How can a small helical protein grip a surface that mixes exposed rings with charged and polar groups? That is the problem posed by this WYL domain-containing protein from Carnobacterium divergens. Burying its nonpolar patches can pay, but polar groups stripped of water need new partners.

Target: MQKQTKLGTDFEVEIKEQAKDLFYKENYPSMKLIETDKIIIKGSYQQHEEPFIANYLLRYGETILAIRPPALKKIVENRINELAKYYQNIQ

Starting binder, 94 residues: SVRERLERRLRESDLDDDSRSRMKNFIDYLFTTNFSRKEKIKIARKYKKIKQQKAAELAEEEKKDKKNAKELRKKREANEKMAALIQLLIDELQ

This is the structural model for those sequences.
């Protein structure tokens, strides 16, 4: 029986099967990949770590099927918008 | 590079898995986003302050809860070690 502490916010990210290799490519021991009828990355973030997690998630691209909680999804969307603006100004 | 030296220090540290992963995410964010040197320092100082604040809170709880003092001290020390690693980064960037 595993429980997350209340010191942070739990997150879940559902990914496509083909993205499993991306999770295993680097070792993040505090995150877990759960394989049932869905493939879900579980972890947590503490105050001010939200941008770090959002940045990590960018590697998954279009293989992400769901992001929970909605607050984390919003932060990922904002990061994507910032990246789009950056690309608009490169040569 | 500053990133490689910090990553080596992180690998050699005695941080627990949770703290190590958080530091890795922080380092990845700092060095894969388009931040100037000064922006990196600002972000690092903010994150360091958060770890110092958590350590101070745990120190106060340690004084109040003698039954759990050993576990609280371990958590306090982890936050202090993270803050020290962040300070090394700041020093390298200055």
């Amino acid at each position: 029986m595993q429980k997350q502490t209340k010191l942070g916010t739990d997150f879940e990210v559902e990914i496509k099967e083909q993205a499993k290799d991306l999770f295993y490519k680097e070792n993040y021991p505090s995150m877990k990949l759960i394989e049932t009828d869905k493939i879900i990355i579980k972890g947590s973030y503490q105050q001010h770590e939200e941008p770090f997690i959002a940045n990590y998630l960018l590697r998954y691209g279009e293989t992400i099927l769901a992001i929970r909680p909605p607050a984390l999804k919003k932060i990922v969307e904002n990061r994507i918008n910032e990246l789009a603006k950056y690309y608009q100004n490169i040569q | 590079s500053v990133r490689e030296r910090l990553e080596r220090r992180l690998r050699e540290s005695d941080l627990d898995d949770d703290s190590r992963s958080r530091m890795k995410n922080f380092i990845d964010y700092l060095f894969t986003t388009n931040f100037s040197r000064k922006e990196k320092i600002k972000i690092a100082r903010k994150y360091k302050k958060i770890k110092q604040q958590k350590a101070a809170e745990l120190a106060e709880e340690e004084k109040k809860d003698k039954k759990n003092a050993k576990e609280l001290r371990k958590k306090r020390e982890a936050n202090e070690k993270m803050a020290a690693l962040i300070q090394l980064l700041i020093d390298e960037l200055q």

All structures and binding outcomes here are computed, not measured. Each round tests a substitution against the parent sequence, the best design so far.

## Round 1: p.Arg22Phe

Problem: Binder Arg22, in helix 2, hydrogen-bonds to target Ser44, lies against Gln46 and forms a salt bridge with Glu49. Does phenylalanine leave the target more firmly bound?

Solution: No, less firmly, the prediction says. The ring meets target Glu49 and Phe52, and the binder shifts. New hydrogen bonds elsewhere apparently cannot replace arginine's polar links.

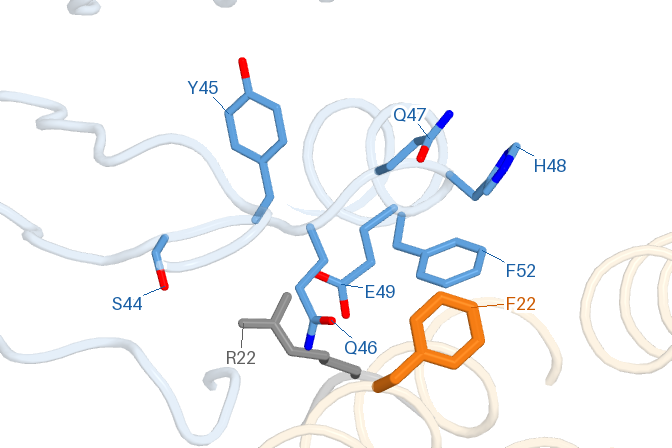
Binder p.Arg22Phe near target Ser44, Gln46, Glu49 and Phe52, with the old side chain gray, the new one orange and target residues blue. Dashes in these pictures mark polar contacts in a single prediction; a bond that most other predictions lack is treated as absent in the text.

## Round 2: p.Asp17Met

Problem: Binder Asp17, in helix 2, rests on target Pro29. What is the verdict on methionine?

Solution: Unfavorable: predicted binding weakens. Methionine touches the same proline, so the contacts leave the loss unexplained.

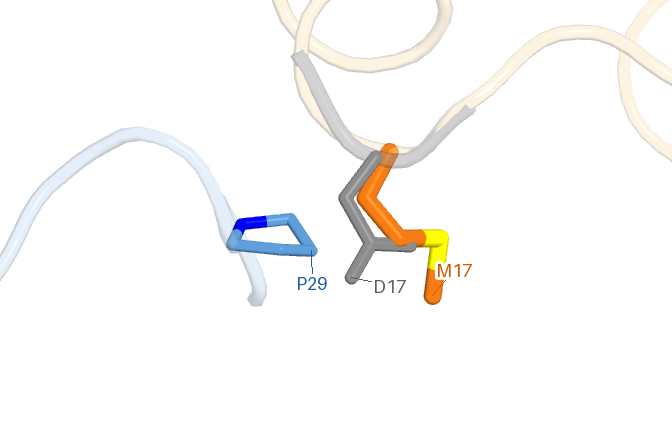
Binder p.Asp17Met beside target Pro29.

## Round 3: p.Tyr47Trp

Problem: Binder Tyr47, in helix 3, hydrogen-bonds to target Glu49 and nestles against it and Phe52. Does tryptophan damage binding?

Solution: It does, severely, in the model, and no reliable complex emerges. Tryptophan is bulkier and lacks the hydroxyl, and either difference could matter.

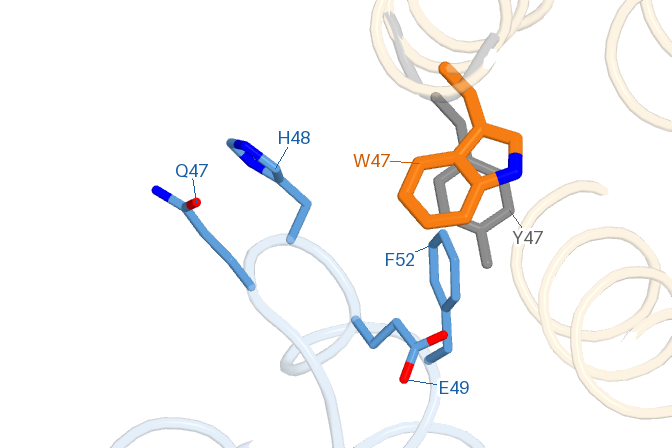
Binder p.Tyr47Trp near target Glu49 and Phe52.

## Round 4: p.Phe26Tyr

Problem: Binder Phe26, in helix 2, lies against target Phe52. Does tyrosine give a firmer hold?

Solution: No, the predicted hold loosens. The ring contact survives, but binder Ser21, Lys46 and Tyr47 lose contacts. The hydroxyl may be awkward to accommodate.

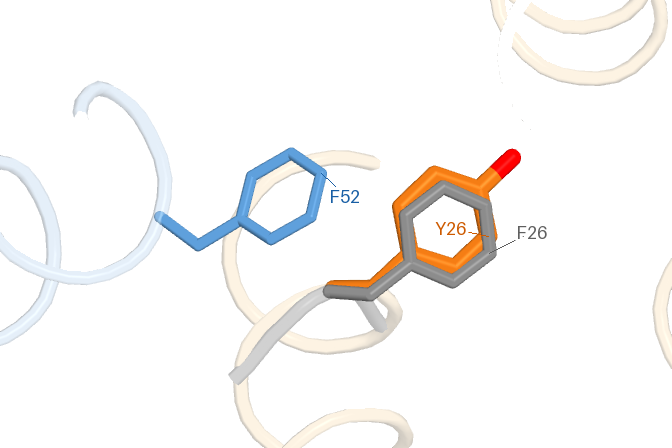
Binder p.Phe26Tyr beside target Phe52.

## Round 5: p.Ile50Gly

Problem: Binder Ile50, in helix 3, presses on target His48. What is the verdict on glycine?

Solution: Favorable: predicted binding is far stronger, and this becomes the parent sequence. Glycine only grazes target Gln47 and His48. Binder Leu58 now reaches target Leu7, though binder Ser21 loses a backbone hydrogen bond. Glycine usually destabilizes helices, but removing bulk may let this one settle closer.

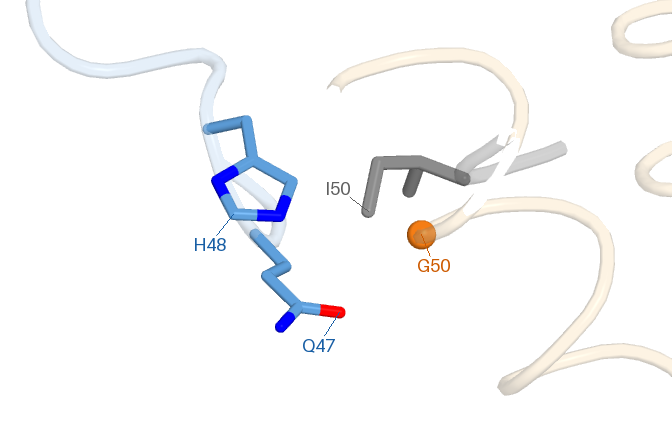
Binder p.Ile50Gly near target Gln47 and His48.

## Round 6: p.Asp17Lys

Problem: Binder Asp17 still rests on target Pro29. Does reversing its charge with lysine damage binding?

Solution: It doesn't; predicted binding is stable, and the parent sequence stays. Lysine keeps the proline contact. Given methionine's result, this position may prefer a charged residue of either sign.

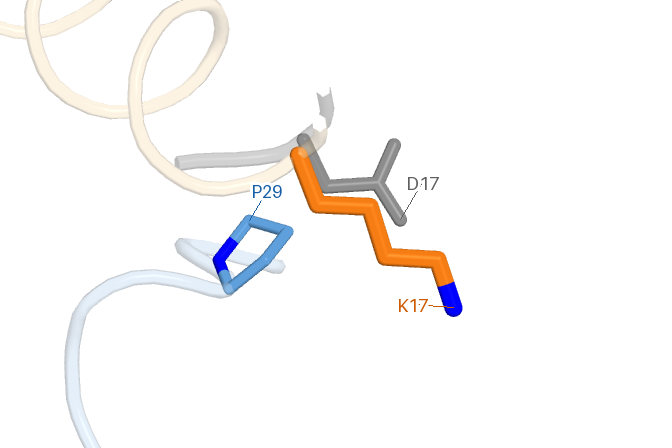
Binder p.Asp17Lys beside target Pro29.

## Round 7: p.Lys75Tyr

Problem: Binder Lys75, in helix 4, hydrogen-bonds to target Thr5 and touches Leu7. Does tyrosine bind the target more firmly?

Solution: No, about as firmly in the model, so lysine stays. Tyrosine only leans on target Thr5, suggesting that the hydrogen bonds are dispensable or that ring packing compensates.

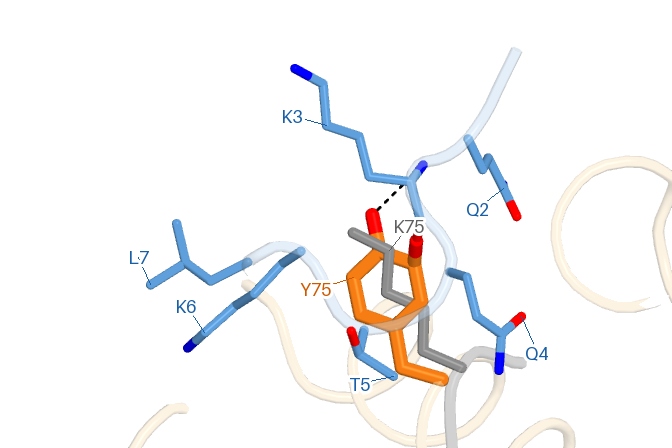
Binder p.Lys75Tyr near target Thr5 and Leu7.

## Round 8: p.Tyr29Val

Problem: Binder Tyr29, in helix 2, spreads across target Pro51, Phe52 and Asn55. What is the verdict on valine?

Solution: Unfavorable: predicted binding is much weaker, with no trustworthy placement of the binder. Valine is probably too short to cover this patch.

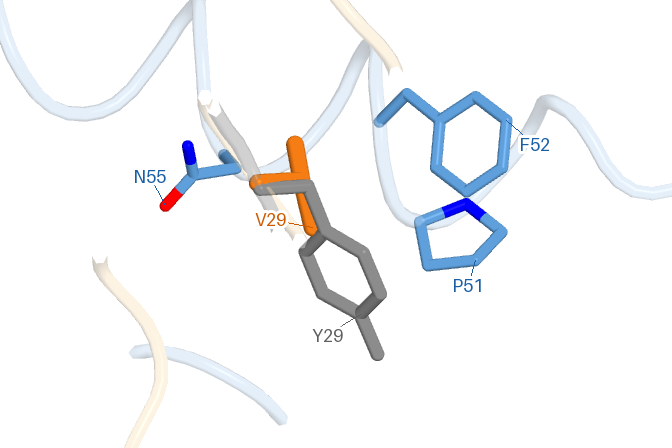
Binder p.Tyr29Val, overlaid on the parent sequence's pose, near target Pro51, Phe52 and Asn55.

## Round 9: p.Phe26Ile

Problem: Binder Phe26 meets target Phe52 ring against ring. Does isoleucine, also nonpolar, damage binding?

Solution: It does; predicted binding suffers badly. Isoleucine still touches target Phe52, but its branched shape likely substitutes poorly for a flat ring.

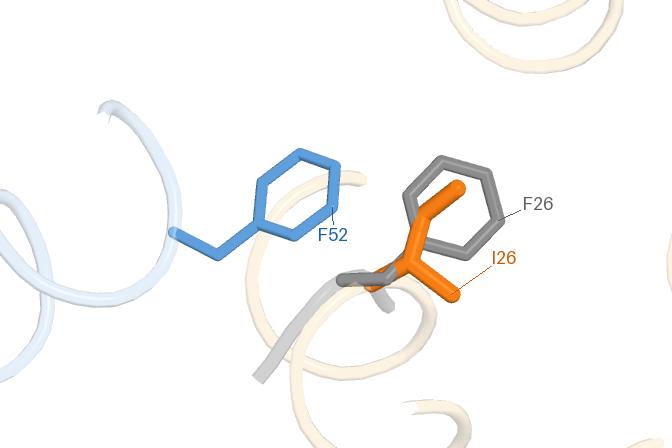
Binder p.Phe26Ile beside target Phe52.

## Round 10: p.Ser21Glu

Problem: Binder Ser21, in helix 2, now just brushes target Tyr28, Pro29 and Ser30. Does glutamate tighten the hold?

Solution: No, the computed hold weakens. Glutamate hydrogen-bonds to target Ser30 and contacts Tyr28, while binder Lys24 loses its packing on that tyrosine. Crowding, or partly burying a charge, may outweigh the new bonds.

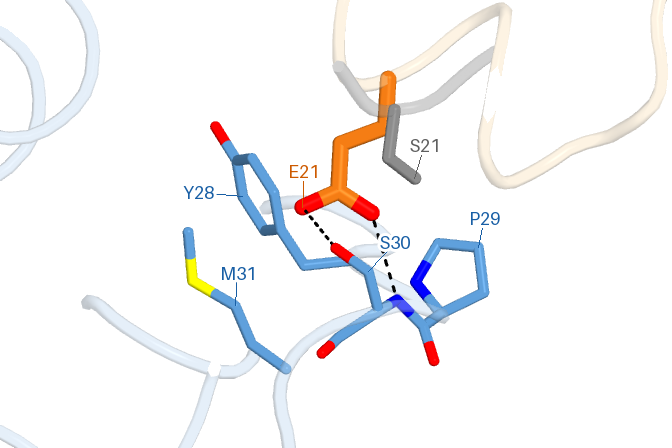
Binder p.Ser21Glu near target Tyr28, Pro29 and Ser30.

## Round 11: p.Phe26Val

Problem: Binder Phe26 still faces target Phe52. What is the verdict on the smaller valine?

Solution: Unfavorable: predicted binding falls sharply. Valine keeps that contact and binder Ile43 joins it, but the salt bridge from binder Lys51 to target Glu49 disappears. As with isoleucine, the missing ring is the likely cause.

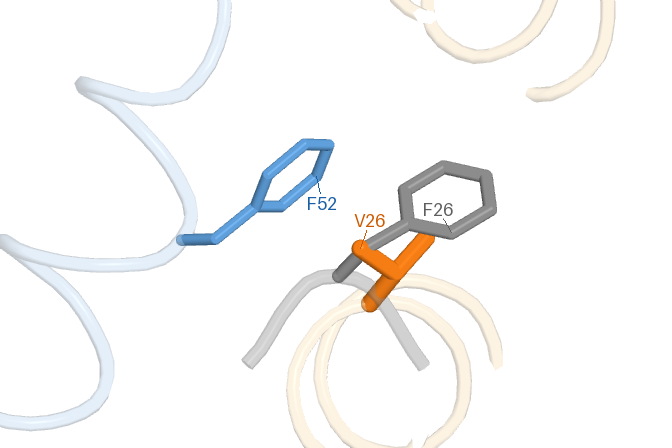
Binder p.Phe26Val beside target Phe52.

## Round 12: p.Glu61Arg

Problem: Binder Glu61, in helix 3, scarcely reaches target Gln4. Does arginine damage binding?

Solution: It doesn't; predicted binding improves, and the substitution is carried forward. Arginine hydrogen-bonds to the backbone of target Gln4. Binder Asn68 engages target Gln4 and Thr5, and binder Ser21 regains its bond to the target's Ser30 backbone. A long hydrogen-bond donor plausibly secures this end of the target.

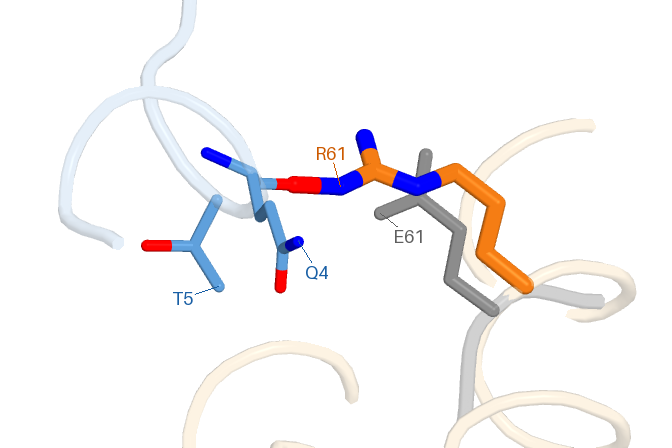
Binder p.Glu61Arg near target Gln4 and Thr5.

## Round 13: p.Arg22Asn

Problem: Binder Arg22 links target Ser44, Gln46 and Glu49. Does asparagine, also polar, hold them more firmly?

Solution: No, far less firmly by prediction, and the binding arrangement becomes uncertain. Neither asparagine nor phenylalanine offers arginine's long, positively charged reach, which this site seems to need.

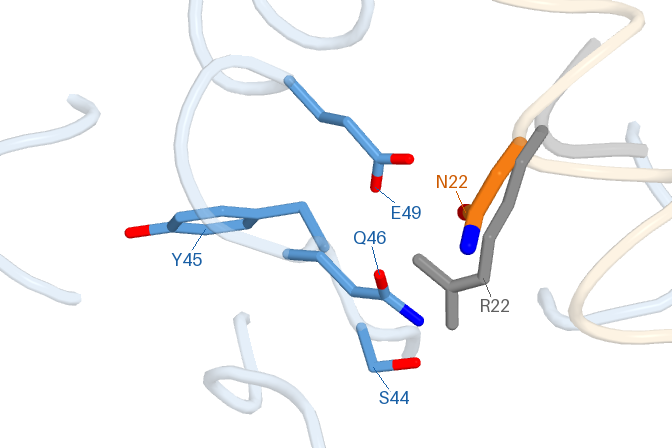
Binder p.Arg22Asn near target Ser44, Gln46 and Glu49.

## Round 14: p.Lys51Tyr

Problem: Binder Lys51, in helix 3, hydrogen-bonds to target Gln46 and pairs with Glu49. What is the verdict on tyrosine?

Solution: Unfavorable: modelled binding is far weaker, and no dependable complex forms. The neutral ring cannot make the salt bridge and may also crowd the site.

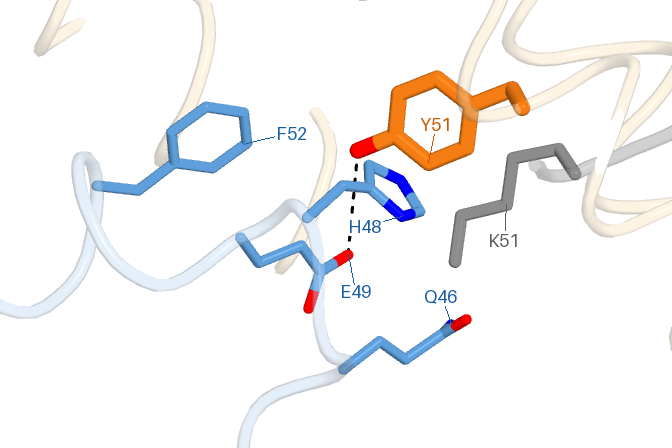
Binder p.Lys51Tyr near target Gln46 and Glu49.

## Round 15: p.Asn25Leu

Problem: Binder Asn25, in helix 2, sits against target Tyr28. Does leucine damage binding?

Solution: It doesn't; computed binding improves, giving a new parent sequence. Leucine keeps target Tyr28 and adds Met31 and Tyr56, a largely nonpolar cluster that probably suits it better than an amide.

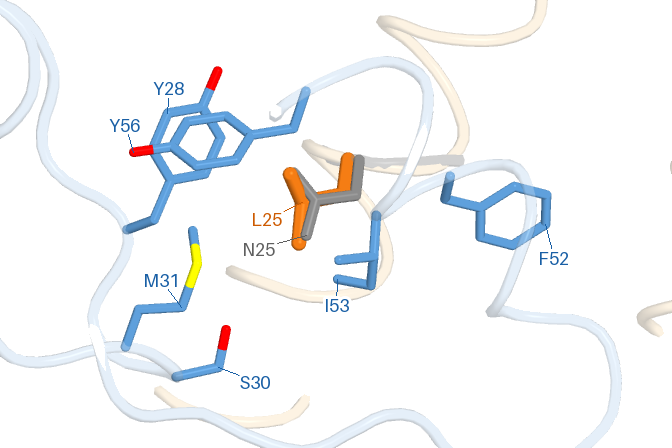
Binder p.Asn25Leu among target Tyr28, Met31 and Tyr56.

## Round 16: p.Lys46Arg

Problem: Binder Lys46, in helix 3, lies along target His48. Does arginine give a firmer grip?

Solution: No, the predicted grip is about the same, so lysine stays. Arginine adds a hydrogen bond to the histidine, perhaps offset by binder Asn34 losing contact with target Tyr86.

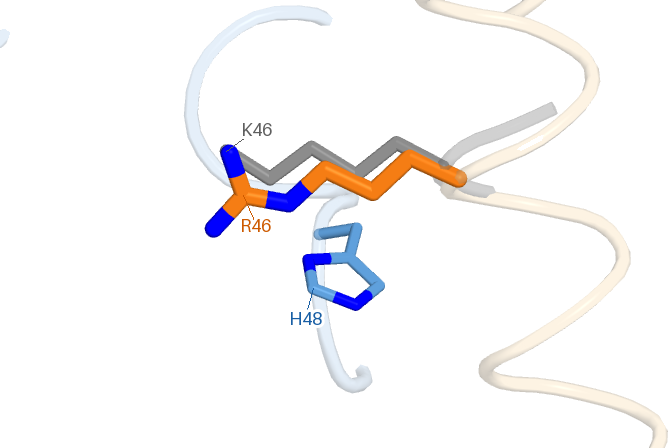
Binder p.Lys46Arg beside target His48.

## What the target wants

The best design is p.Asn25Leu/p.Ile50Gly/p.Glu61Arg. It has a confidently modelled interface and is predicted to bind far better than the starting binder.

Final binder: SVRERLERRLRESDLDDDSRSRMKLFIDYLFTTNFSRKEKIKIARKYKKGKQQKAAELAEREKKDKKNAKELRKKREANEKMAALIQLLIDELQ

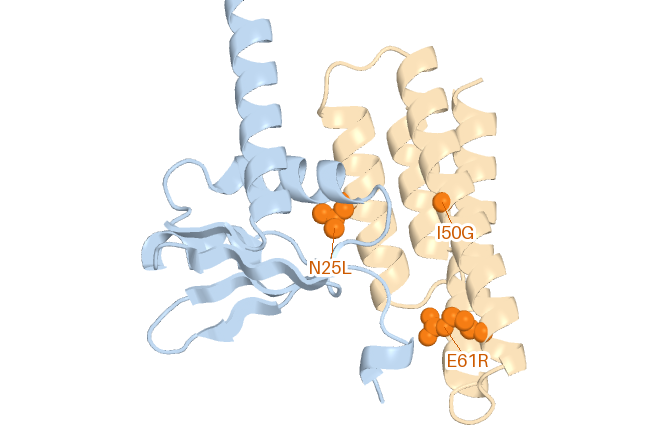
The whole final complex, with the target pale blue, the binder pale orange and side chains that differ from the start as orange spheres.

The predictions favor an aromatic core of binder Phe26, Tyr29 and Tyr47 around target Phe52, beside the long, positive Arg22 and Lys51 that pair with target Glu49. They also favor minimal bulk at binder position 50, facing target His48; leucine at 25, against target Tyr28, Met31 and Tyr56; and arginine at 61, reaching the backbone of target Gln4. The binder tolerates lysine at 17, arginine at 46 and tyrosine at 75.

They discourage shrinking or enlarging the core rings, neutralizing the binder's partners for target Glu49, and placing methionine at binder position 17 or glutamate at 21. An added hydrogen bond does not by itself promise stronger predicted binding.